# Varying an antibody around a target arginine

An arginine near the end of a helix stands out in this binding site, where acidic side chains from both antibody chains reach toward it. It belongs to a gammaproteobacterial protein annotated as dihydroorotate dehydrogenase, and the binder is an antibody Fv. All structures and binding effects described here come from computation, not measurement.

Target sequence: MELSVTTTMQIILCNCPDEQIAEQIARQLLSMQQAACINILPGVRSIYRWQGQIETSVEVAMLIKAPVAQFDAISQTICRLHPYTVPEIIAVPVTQGFLPYLHWVNEECLPNE

Starting Fv: VH: QVQLQESGPGLVKPSETLSLTCTVSGFDIKYSKVHWVRQAPGKGLEWLGVIYNYGFKEYNTPFTSRLTISVDTSKNQFSLKLSSVTAADTAVYYCARAEENPLAHWGQGTLVTVSS VL: EIVLTQSPDFQSVTPKEKVTITCRASQSVWNSLHWYQQKPDQSPKLLIKHASELVSGIPSRFSGSGSGTDFTLTINSLEAEDAATYYCQQQYDNPDTFGQGTKLEIK

Co-folded model of the target and the binder:
Amino acid sequence: MELSVTTTMQIILCNCPDEQIAEQIARQLLSMQQAACINILPGVRSIYRWQGQIETSVEVAMLIKAPVAQFDAISQTICRLHPYTVPEIIAVPVTQGFLPYLHWVNEECLPNE
Amino acid sequence: QVQLQESGPGLVKPSETLSLTCTVSGFDIKYSKVHWVRQAPGKGLEWLGVIYNYGFKEYNTPFTSRLTISVDTSKNQFSLKLSSVTAADTAVYYCARAEENPLAHWGQGTLVTVSS
Amino acid sequence: EIVLTQSPDFQSVTPKEKVTITCRASQSVWNSLHWYQQKPDQSPKLLIKHASELVSGIPSRFSGSGSGTDFTLTINSLEAEDAATYYCQQQYDNPDTFGQGTKLEIK
């Protein structure tokens, strides 16, 4: 079938300041059918330059599994809920996947109503 | 120290475009989220939209065809334009800066009356 | 859109009393619920963020509680300067919405 059969999957990476924010975003992405699965990884040490200073923080990473077409919608949802003005939202394309899993991701992100 | 100040015409004729500016200081405009909220006389607060300095905008649904929110970093200004106004657009208009999402800093507001 | 319903719409209160204002969301907003105070002819002022976090500089007689759909703002010994209109706001889903407001007056 033409509809999204060839749609490639992506993994969107987003770091959150804590697990509560990450869970909030993850549940909204699922409820809006923008993503099929989100892995939440605690204990991320982030080291970065901000306003001329090198800073360190402990963050929580999200691995968001979604069709490539959902990037803009996912970004908007993250920006609404994420406390940072410039949250990290970057994507890695999935070049290969177990086909039943890829189909499941696509089906979960098809609008029902 | 953080300051926002709305300015614009107090009176606008029906069907014309309402134009407001929000002049800001005391924070880095490049890393800010600024919201617009209005309040009709004697009524509650109505959210209009938000602009992120890096290009994301969201508008409240009834306003998507009439509302434009923008930023001019060289002037430290955020702007609102609302086209095709009617008497229902008479309100005090506020700009507000978000901190960790809630609206932590508000301008004093400017009353705009839509009248012939 | 998410509708926030406050109770009561209006309350006449005596100083030093405990006052409770509620905000009910039409669907879960988690802790993306904030409280504002607006005195006549003034801008709104943020009191409570994320349901229960008291904003720096706000008197400790104010507190917030709740999560999901049911939220409460409490004033634990009302003072005369607390006469104002109080609004809840959710930012969980677009658009941001405010409750209709609760006006407190001093008896």
């Amino acid at each position: 079938m033409e509809l999204s059969v060839t749609t490639t999957m992506q993994i969107i990476l987003c770091n959150c300041p804590d697990e509560q924010i990450a869970e909030q975003i993850a549940r909204q992405l699922l409820s809006m059918q923008q993503a099929a699965c989100i892995n939440i990884l605690p204990g991320v040490r982030s080291i970065y330059r901000w306003q001329g200073q090198i800073e360190t923080s402990v963050e929580v990473a999200m691995l968001i599994k979604a069709p490539v077409a959902q990037f803009d919608a996912i970004s908007q949802t993250i920006c609404r809920l994420h406390p940072y003005t410039v949250p990290e939202i970057i994507a890695v394309p999935v070049t290969q996947g177990f086909l039943p899993y890829l189909h499941w991701v696509n089906e979960e992100c098809l609008p029902n109503e | 120290q953080v300051q926002l100040q709305e300015s614009g015409p107090g009176l606008v004729k029906p069907s014309e475009t309402l134009s407001l500016t929000c002049t800001v200081s005391g924070f880095d405009i490049k890393y800010s989220k600024v919201h617009w909220v209005r309040q009709a006389p004697g009524k509650g607060l109505e959210w209009l939209g938000v602009i992120y300095n890096y290009g994301f905008k969201e508008y409240n649904t009834p306003f998507t065809s009439r509302l434009t929110i923008s930023v001019d970093t060289s002037k430290n200004q955020f702007s609102l334009k609302l086209s095709s106004v009617t008497a229902a657009d008479t309100a005090v208009y506020y700009c507000a800066r978000a901190e960790e999402n809630p609206l932590a800093h508000w301008g004093q507001g400017t009353l705009v009356t839509v009248s012939s | 859109e998410i509708v926030l319903t406050q109770s009561p719409d209006f309350q006449s209160v005596t100083p030093k009393e405990k006052v409770t204002i509620t905000c009910r969301a039409s669907q879960s907003v988690w802790n993306s619920l904030h409280w504002y105070q607006q005195k006549p002819d003034q801008s709104p002022k943020l009191l409570i963020k994320h349901a229960s976090e008291l904003v720096s500089g706000i008197p400790s007689r104010f507190s917030g509680s709740g999560s999901g759909t049911d939220f409460t703002l409490t004033i634990n010994s009302l003072e005369a300067e607390d006469a104002a209109t109080y609004y809840c706001q959710q930012q969980y889903d677009n658009p941001d919405t405010f409750g209709q407001g609760t006006k407190l007056e001093i008896k």

The prefixes H: and L: mark the binder's heavy and light chains, and target residues have no prefix. Numbering runs sequentially along each chain and follows no antibody scheme.

At the start, the arginine, Arg80, forms salt bridges with H:Glu58 and L:Asp96. The heavy chain covers nearby Cys79 and the loop around Thr85, while the light chain lies against the helix carrying Gln24 and Gln28. Each trial mutates the reference, meaning the best design so far, and is compared with it.

## 1. L:Asp93→Ser

Predicted binding is unchanged by L:Asp93→Ser. In CDR-L3, the aspartate hydrogen-bonds to Gln28 and, through its backbone, to Arg80, whereas serine only grazes them. L:Ser32 also loses its bond to Gln24, but new contacts between H:Asn53 and Thr85 may compensate.

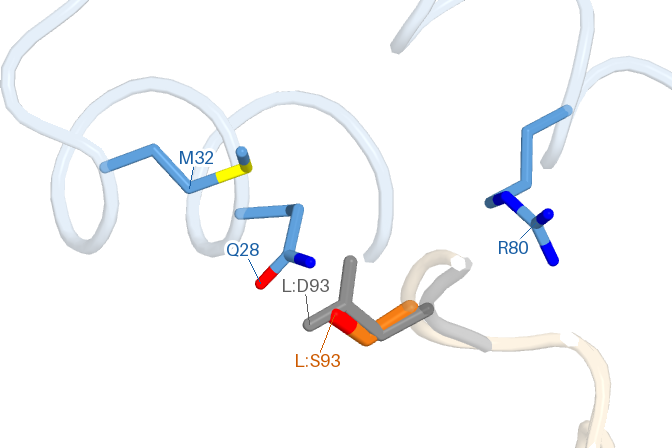
L:Asp93→Ser near Gln28, Met32 and Arg80, with the old side chain gray, the new one orange and target residues blue. Only one of the repeated predictions is pictured each time, with dashes for its possible hydrogen bonds; the discussion ignores those that don't recur across predictions.

## 2. L:Val29→Thr

L:Val29→Thr leaves predicted binding about the same. This CDR-L1 position scarcely reaches Gln24 with either side chain, so the added hydroxyl appears to have little to act on.

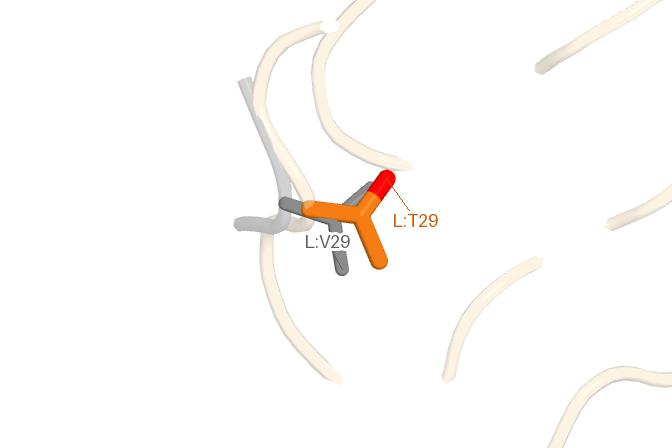
L:Val29→Thr, with no target residue close enough to be drawn.

## 3. H:Tyr31→Thr / L:Gln91→His

Together, H:Tyr31→Thr / L:Gln91→His are predicted to stabilize the complex, and both enter the reference. In CDR-H1, threonine gives up the tyrosine's contact with Val86 and its backbone bond to Thr85. In CDR-L3, glutamine bonds to Arg80 through its own backbone, while histidine bonds to the arginine's backbone and rests against that residue.

Elsewhere, hydrogen bonds form from H:Asn53 to the Thr85 backbone and from the H:Lys57 backbone to Gln76, while those from L:Ser32 to Gln24 and L:Asn94 to Arg80 disappear. A closer fit around Arg80 could explain the gain, but neither mutation is tested alone.

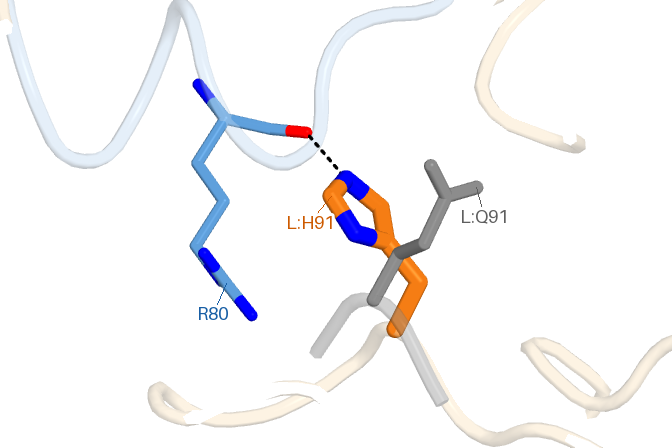
L:Gln91→His beside Arg80.

## 4. H:Phe56→Leu

With H:Phe56→Leu, predicted binding holds steady. The CDR-H2 phenylalanine spreads over Ser75, Gln76 and Cys79, and leucine retains only Cys79. A smaller hydrophobic contact seems sufficient, though it offers no advantage, so phenylalanine stays.

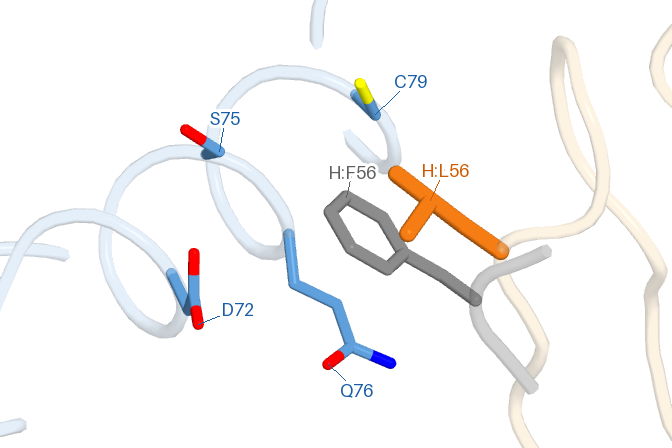
H:Phe56→Leu with Asp72, Ser75, Gln76 and Cys79.

## 5. L:Asn31→Thr

L:Asn31→Thr is predicted to be neutral. The CDR-L1 asparagine hydrogen-bonds to Gln20 and Gln24, which the shorter threonine hardly reaches, and the H:Lys57 bond to Gln76 also goes. Such polar groups can often bond to water instead, which may be why the losses cost so little.

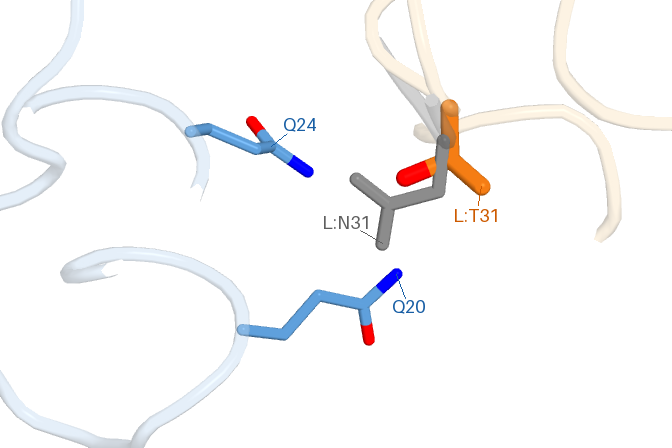
L:Asn31→Thr facing Gln20 and Gln24.

## 6. L:Asp93→Gly

Predicted binding is unchanged after L:Asp93→Gly. Glycine loses the bond to Gln28 but keeps the backbone bond to Arg80, and neighboring L:Asn94 settles against the arginine. As with serine, the result suggests that the aspartate side chain is dispensable.

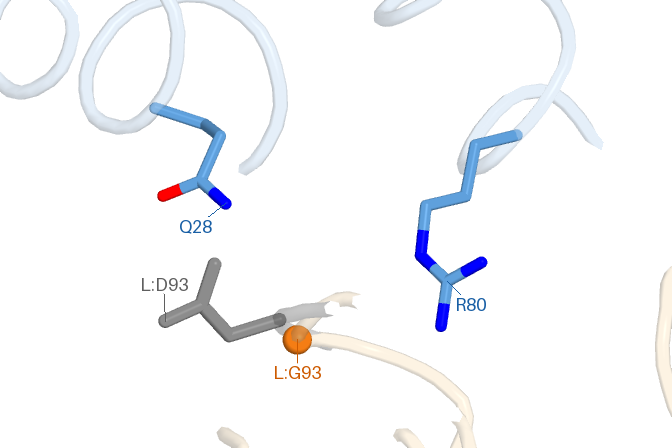
L:Asp93→Gly near Gln28 and Arg80.

## 7. L:His91→Asn / L:Asn94→Val

The pair L:His91→Asn / L:Asn94→Val is predicted to destabilize the complex severely. In the reference, L:His91 lies against Arg80 and bonds to its backbone, while L:Asn94 only brushes it. The variant cannot be placed reliably on the target, so its contacts are unknown. Disturbing CDR-L3 around the arginine is a plausible cause, with either mutation or both responsible.

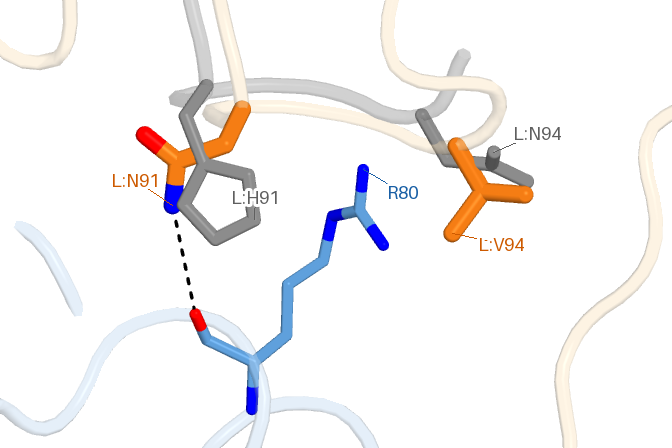
L:His91→Asn / L:Asn94→Val around Arg80.

## 8. H:Glu58→Tyr / L:Asn94→Met

Predicted binding is greatly reduced by H:Glu58→Tyr / L:Asn94→Met. The CDR-H2 glutamate forms a salt bridge with Arg80 that a neutral tyrosine cannot reproduce, and methionine adds bulk near the same residue. Lost charge pairing and crowding are both possible, but the model gives no dependable binding geometry to distinguish them.

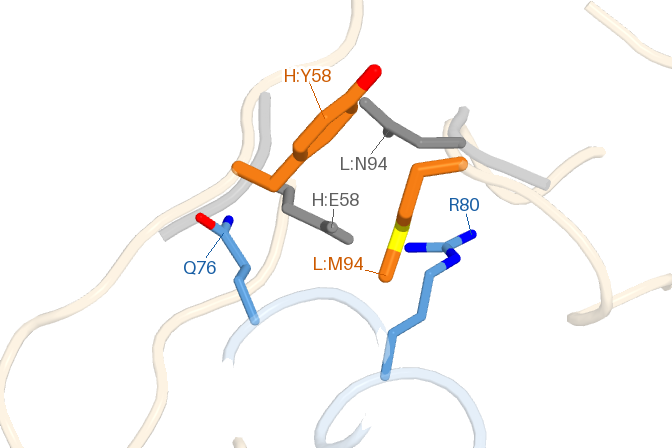
H:Glu58→Tyr / L:Asn94→Met laid onto the reference pose, with Gln76 and Arg80.

## 9. L:Trp30→Phe / L:Asn31→Ser

L:Trp30→Phe / L:Asn31→Ser makes little difference to predicted binding. Phenylalanine keeps the tryptophan's contacts with Gln24 and Arg27 but loses Glu23. Serine drops the bonds to Gln20 and Gln24, while H:Tyr52 gains one to Arg80. A smaller aromatic ring in CDR-L1 apparently covers this helix adequately, at least in this combination.

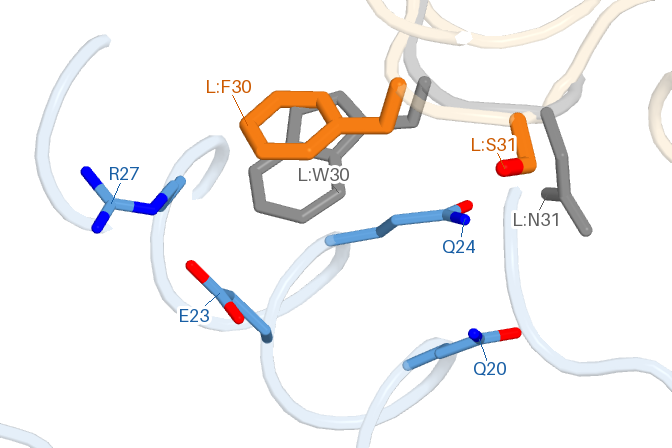
L:Trp30→Phe / L:Asn31→Ser with Gln20, Glu23, Gln24 and Arg27.

## 10. H:Tyr54→Leu / H:Glu100→Val / L:Trp30→Thr

Combining H:Tyr54→Leu / H:Glu100→Val / L:Trp30→Thr sharply reduces predicted binding. In the reference, H:Tyr54 in CDR-H2 touches Cys79 and Pro87 and bonds to the Thr85 backbone. H:Glu100 in CDR-H3 skims Pro83, and L:Trp30 covers Glu23, Gln24 and Arg27. The variant's placement is uncertain. Removing aromatic surface from both sides of the site may be too much, although no single mutation can be blamed.

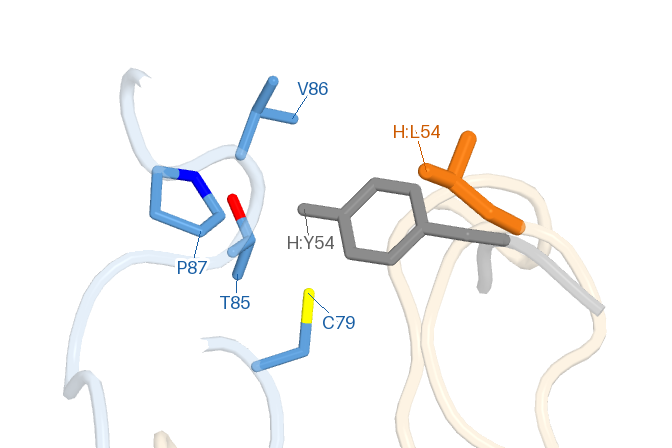
H:Tyr54→Leu laid onto the reference pose, near Cys79, Thr85, Val86 and Pro87.

## 11. H:Tyr54→His / L:Asp93→Lys

Predicted binding stays level with H:Tyr54→His / L:Asp93→Lys. Histidine keeps Cys79 but lets go of Pro87 and Thr85. Lysine preserves the backbone bond to Arg80 without bonding to Gln28, and L:Tyr92 no longer lies against that glutamine. Tolerance of a charge reversal further suggests that L:Asp93 is not an important electrostatic partner.

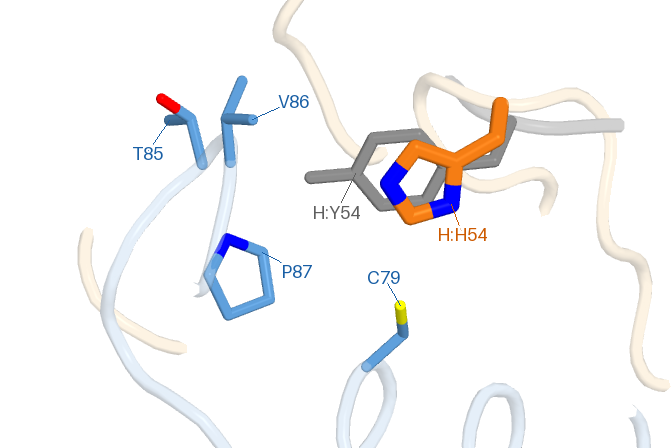
H:Tyr54→His near Cys79, Thr85, Val86 and Pro87.

## 12. H:Tyr54→Ala

H:Tyr54→Ala improves predicted binding and joins the reference. Alanine makes no lasting contact with the target, surrendering the tyrosine's interactions with Cys79, Thr85 and Pro87, so the contacts do not explain the gain. A ring here might carry a cost in strain or desolvation that histidine retains and alanine avoids.

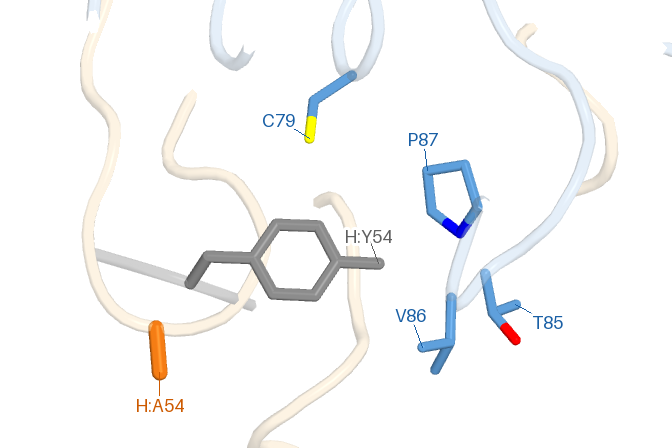
H:Tyr54→Ala near Cys79, Thr85, Val86 and Pro87.

## 13. L:Trp30→Tyr / L:His91→Asn

L:Trp30→Tyr / L:His91→Asn is predicted to destabilize the complex. Tyrosine keeps Gln24 and Arg27 but loses Glu23. Asparagine still hydrogen-bonds with Arg80, yet lacks the histidine's close packing. L:Ser32 gains a bond to Gln24 and L:Asn94 one to Arg80, while L:Asn31 and L:Tyr92 lose theirs to Gln24.

Phenylalanine was tolerated with the same contacts as this tyrosine, and both variants containing L:Asn91 fare poorly. Suspicion therefore falls on the loss of the histidine ring, though that change is not isolated.

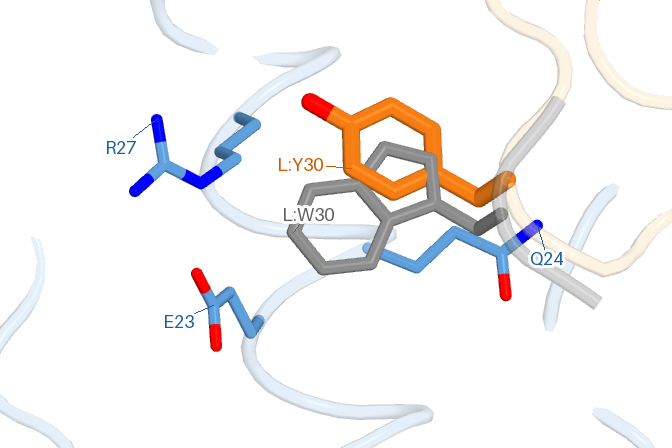
L:Trp30→Tyr with Glu23, Gln24 and Arg27.

## 14. H:Gly55→Arg

Predicted binding is improved by H:Gly55→Arg, which is carried forward. Glycine has no persistent target contact, whereas the long, positive arginine reaches from CDR-H2 to form a salt bridge with Asp72. H:Phe56 now touches Asp72 too, and H:Glu58 bonds to Gln76. The gain probably comes from extending the interface along the helix to a complementary charge.

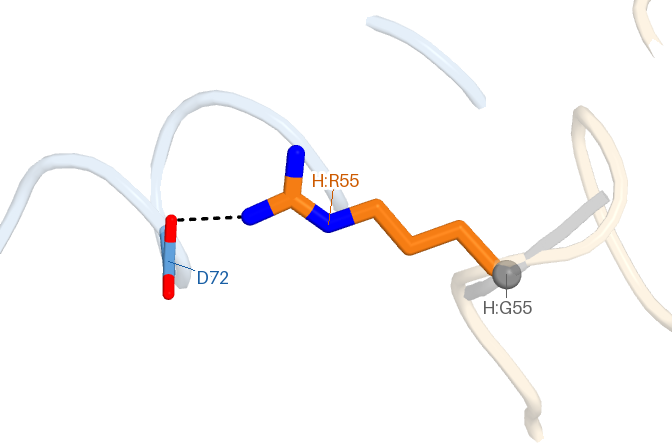
H:Gly55→Arg beside Asp72.

## 15. H:Lys33→Arg / H:Asn101→Ser / L:Asn94→Val

With H:Lys33→Arg / H:Asn101→Ser / L:Asn94→Val, predicted binding is reduced. In CDR-H1, arginine keeps the lysine's bonds to the backbones of Cys79 and His82 and adds that of Tyr84. Valine fits more closely against Arg80, as does H:Glu100 against Pro83. However, serine in CDR-H3 loses the asparagine's bond to the Leu81 backbone, and L:Asn31 loses its bond to Gln24. The missing Leu81 anchor may outweigh the gains, or valine, also present in trial 7, may suit CDR-L3 poorly.

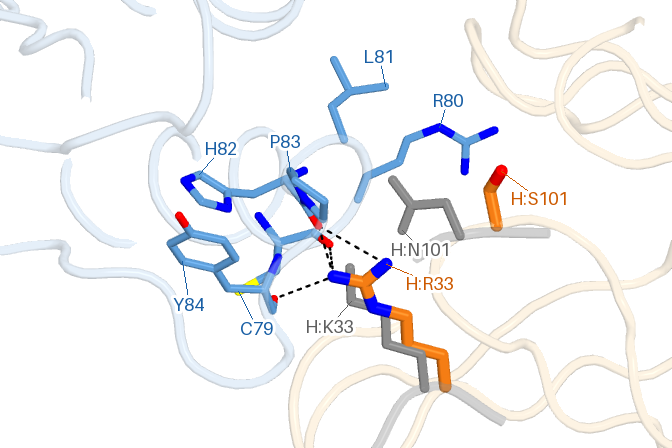
H:Lys33→Arg / H:Asn101→Ser along the target segment from Cys79 to Tyr84.

## 16. L:Asn31→Phe

L:Asn31→Phe has no clear effect on predicted binding. Hydrogen bonds to Gln20 and Gln24 give way to a ring resting on Gln20. Alongside the threonine and serine variants, this suggests a permissive position.

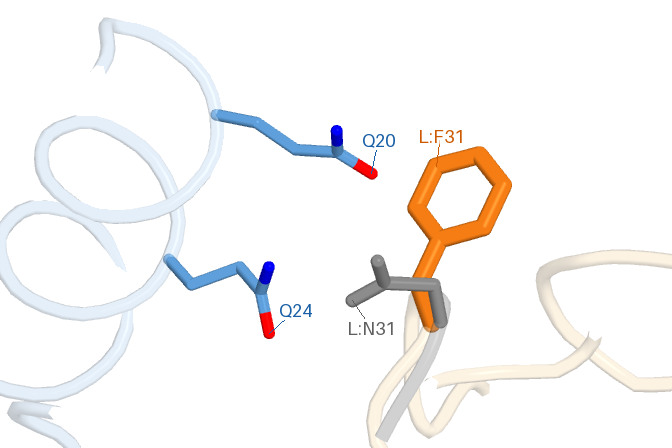
L:Asn31→Phe facing Gln20 and Gln24.

## 17. H:Lys33→Arg / L:Tyr92→His / L:Asp93→Tyr

The set H:Lys33→Arg / L:Tyr92→His / L:Asp93→Tyr is predicted to stabilize the complex and becomes part of the reference. Arginine bonds to the backbones of Cys79 and Tyr84, releasing His82, and lies against Cys79. Its guanidinium group is well suited to bridging backbone carbonyls.

L:His92 loses the tyrosine's contact with Leu81 but stays against Gln24 and Gln28, now bonding to them side chain to side chain. L:Tyr93 keeps the backbone bond to Arg80 and drops Gln28, while L:Ser32 replaces L:Asn31 as a partner of Gln24. Credit belongs to the combination, particularly since H:Arg33 also appears in the unfavorable trial 15.

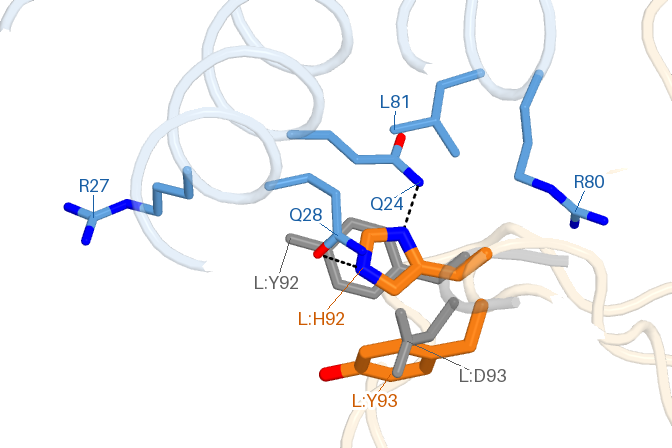
L:Tyr92→His / L:Asp93→Tyr with Gln24, Arg27, Gln28, Arg80 and Leu81.

## 18. L:Pro95→Glu

A large drop in predicted binding follows L:Pro95→Glu. Neither residue has much contact with Arg80, so the added charge yields no salt bridge. L:Asn94 loses its packing against Arg80, H:Asn101 shifts from the backbone of Leu81 to those of Arg80 and His82, and H:Arg33 gains a bond to the His82 backbone. Proline probably holds CDR-L3 in a shape on which its neighbors depend, and it is retained.

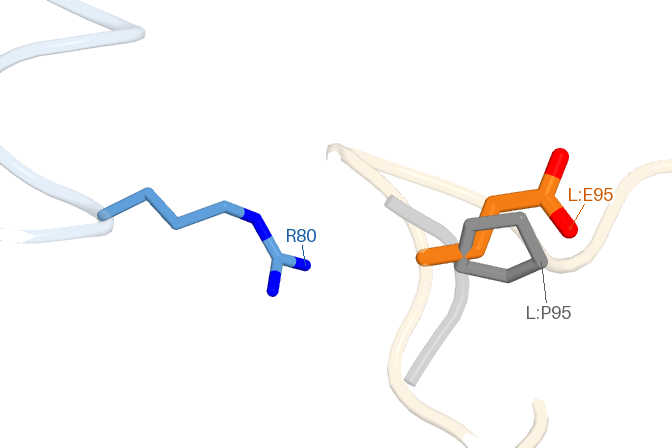
L:Pro95→Glu near Arg80.

## The resulting design and what the target wants

The best design is the variant from trial 17, with predicted binding greatly improved over the start. It carries H:Tyr31→Thr / H:Lys33→Arg / H:Tyr54→Ala / H:Gly55→Arg / L:Gln91→His / L:Tyr92→His / L:Asp93→Tyr.

Final Fv: VH: QVQLQESGPGLVKPSETLSLTCTVSGFDIKTSRVHWVRQAPGKGLEWLGVIYNARFKEYNTPFTSRLTISVDTSKNQFSLKLSSVTAADTAVYYCARAEENPLAHWGQGTLVTVSS VL: EIVLTQSPDFQSVTPKEKVTITCRASQSVWNSLHWYQQKPDQSPKLLIKHASELVSGIPSRFSGSGSGTDFTLTINSLEAEDAATYYCQQHHYNPDTFGQGTKLEIK

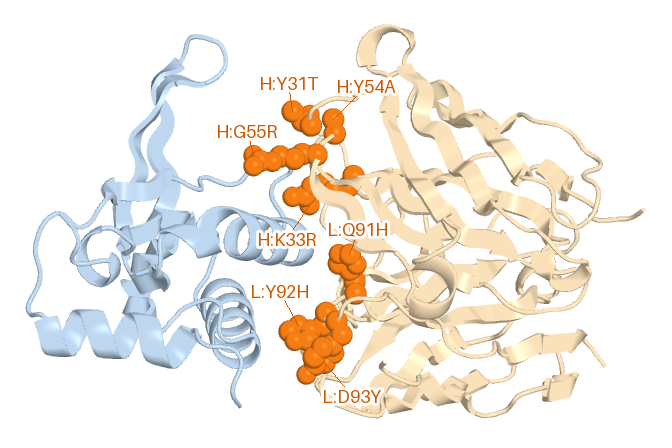
The whole final complex, with the target pale blue, the binder pale orange and side chains that differ from the start as orange spheres.

The predictions favor enclosing Arg80 with acidic side chains at H:58 and L:96 and rings that can also hydrogen-bond, at L:His91 and H:Tyr52. Along the same helix, they favor a positive residue at H:55 for Asp72, a hydrophobic one at H:56 over Cys79, and a small one at H:54. The helix end and following loop offer backbone groups to the hydrogen-bonding side chains of H:Arg33, H:Asn53 and H:Asn101.

On the other helix, the favored designs place an aromatic residue at L:30 against Gln24 and Arg27, and a polar ring at L:92 against Gln24 and Gln28. Positions L:31 and L:93 accept widely differing side chains.

The predictions argue most directly against replacing L:Pro95 with glutamate, even though that position hardly meets the target. With less certainty, because the mutations came in combinations, they also discourage removing the charge of H:Glu58, the ring at L:30 or L:91, or the amide of H:Asn101, and placing a hydrophobic side chain at L:94.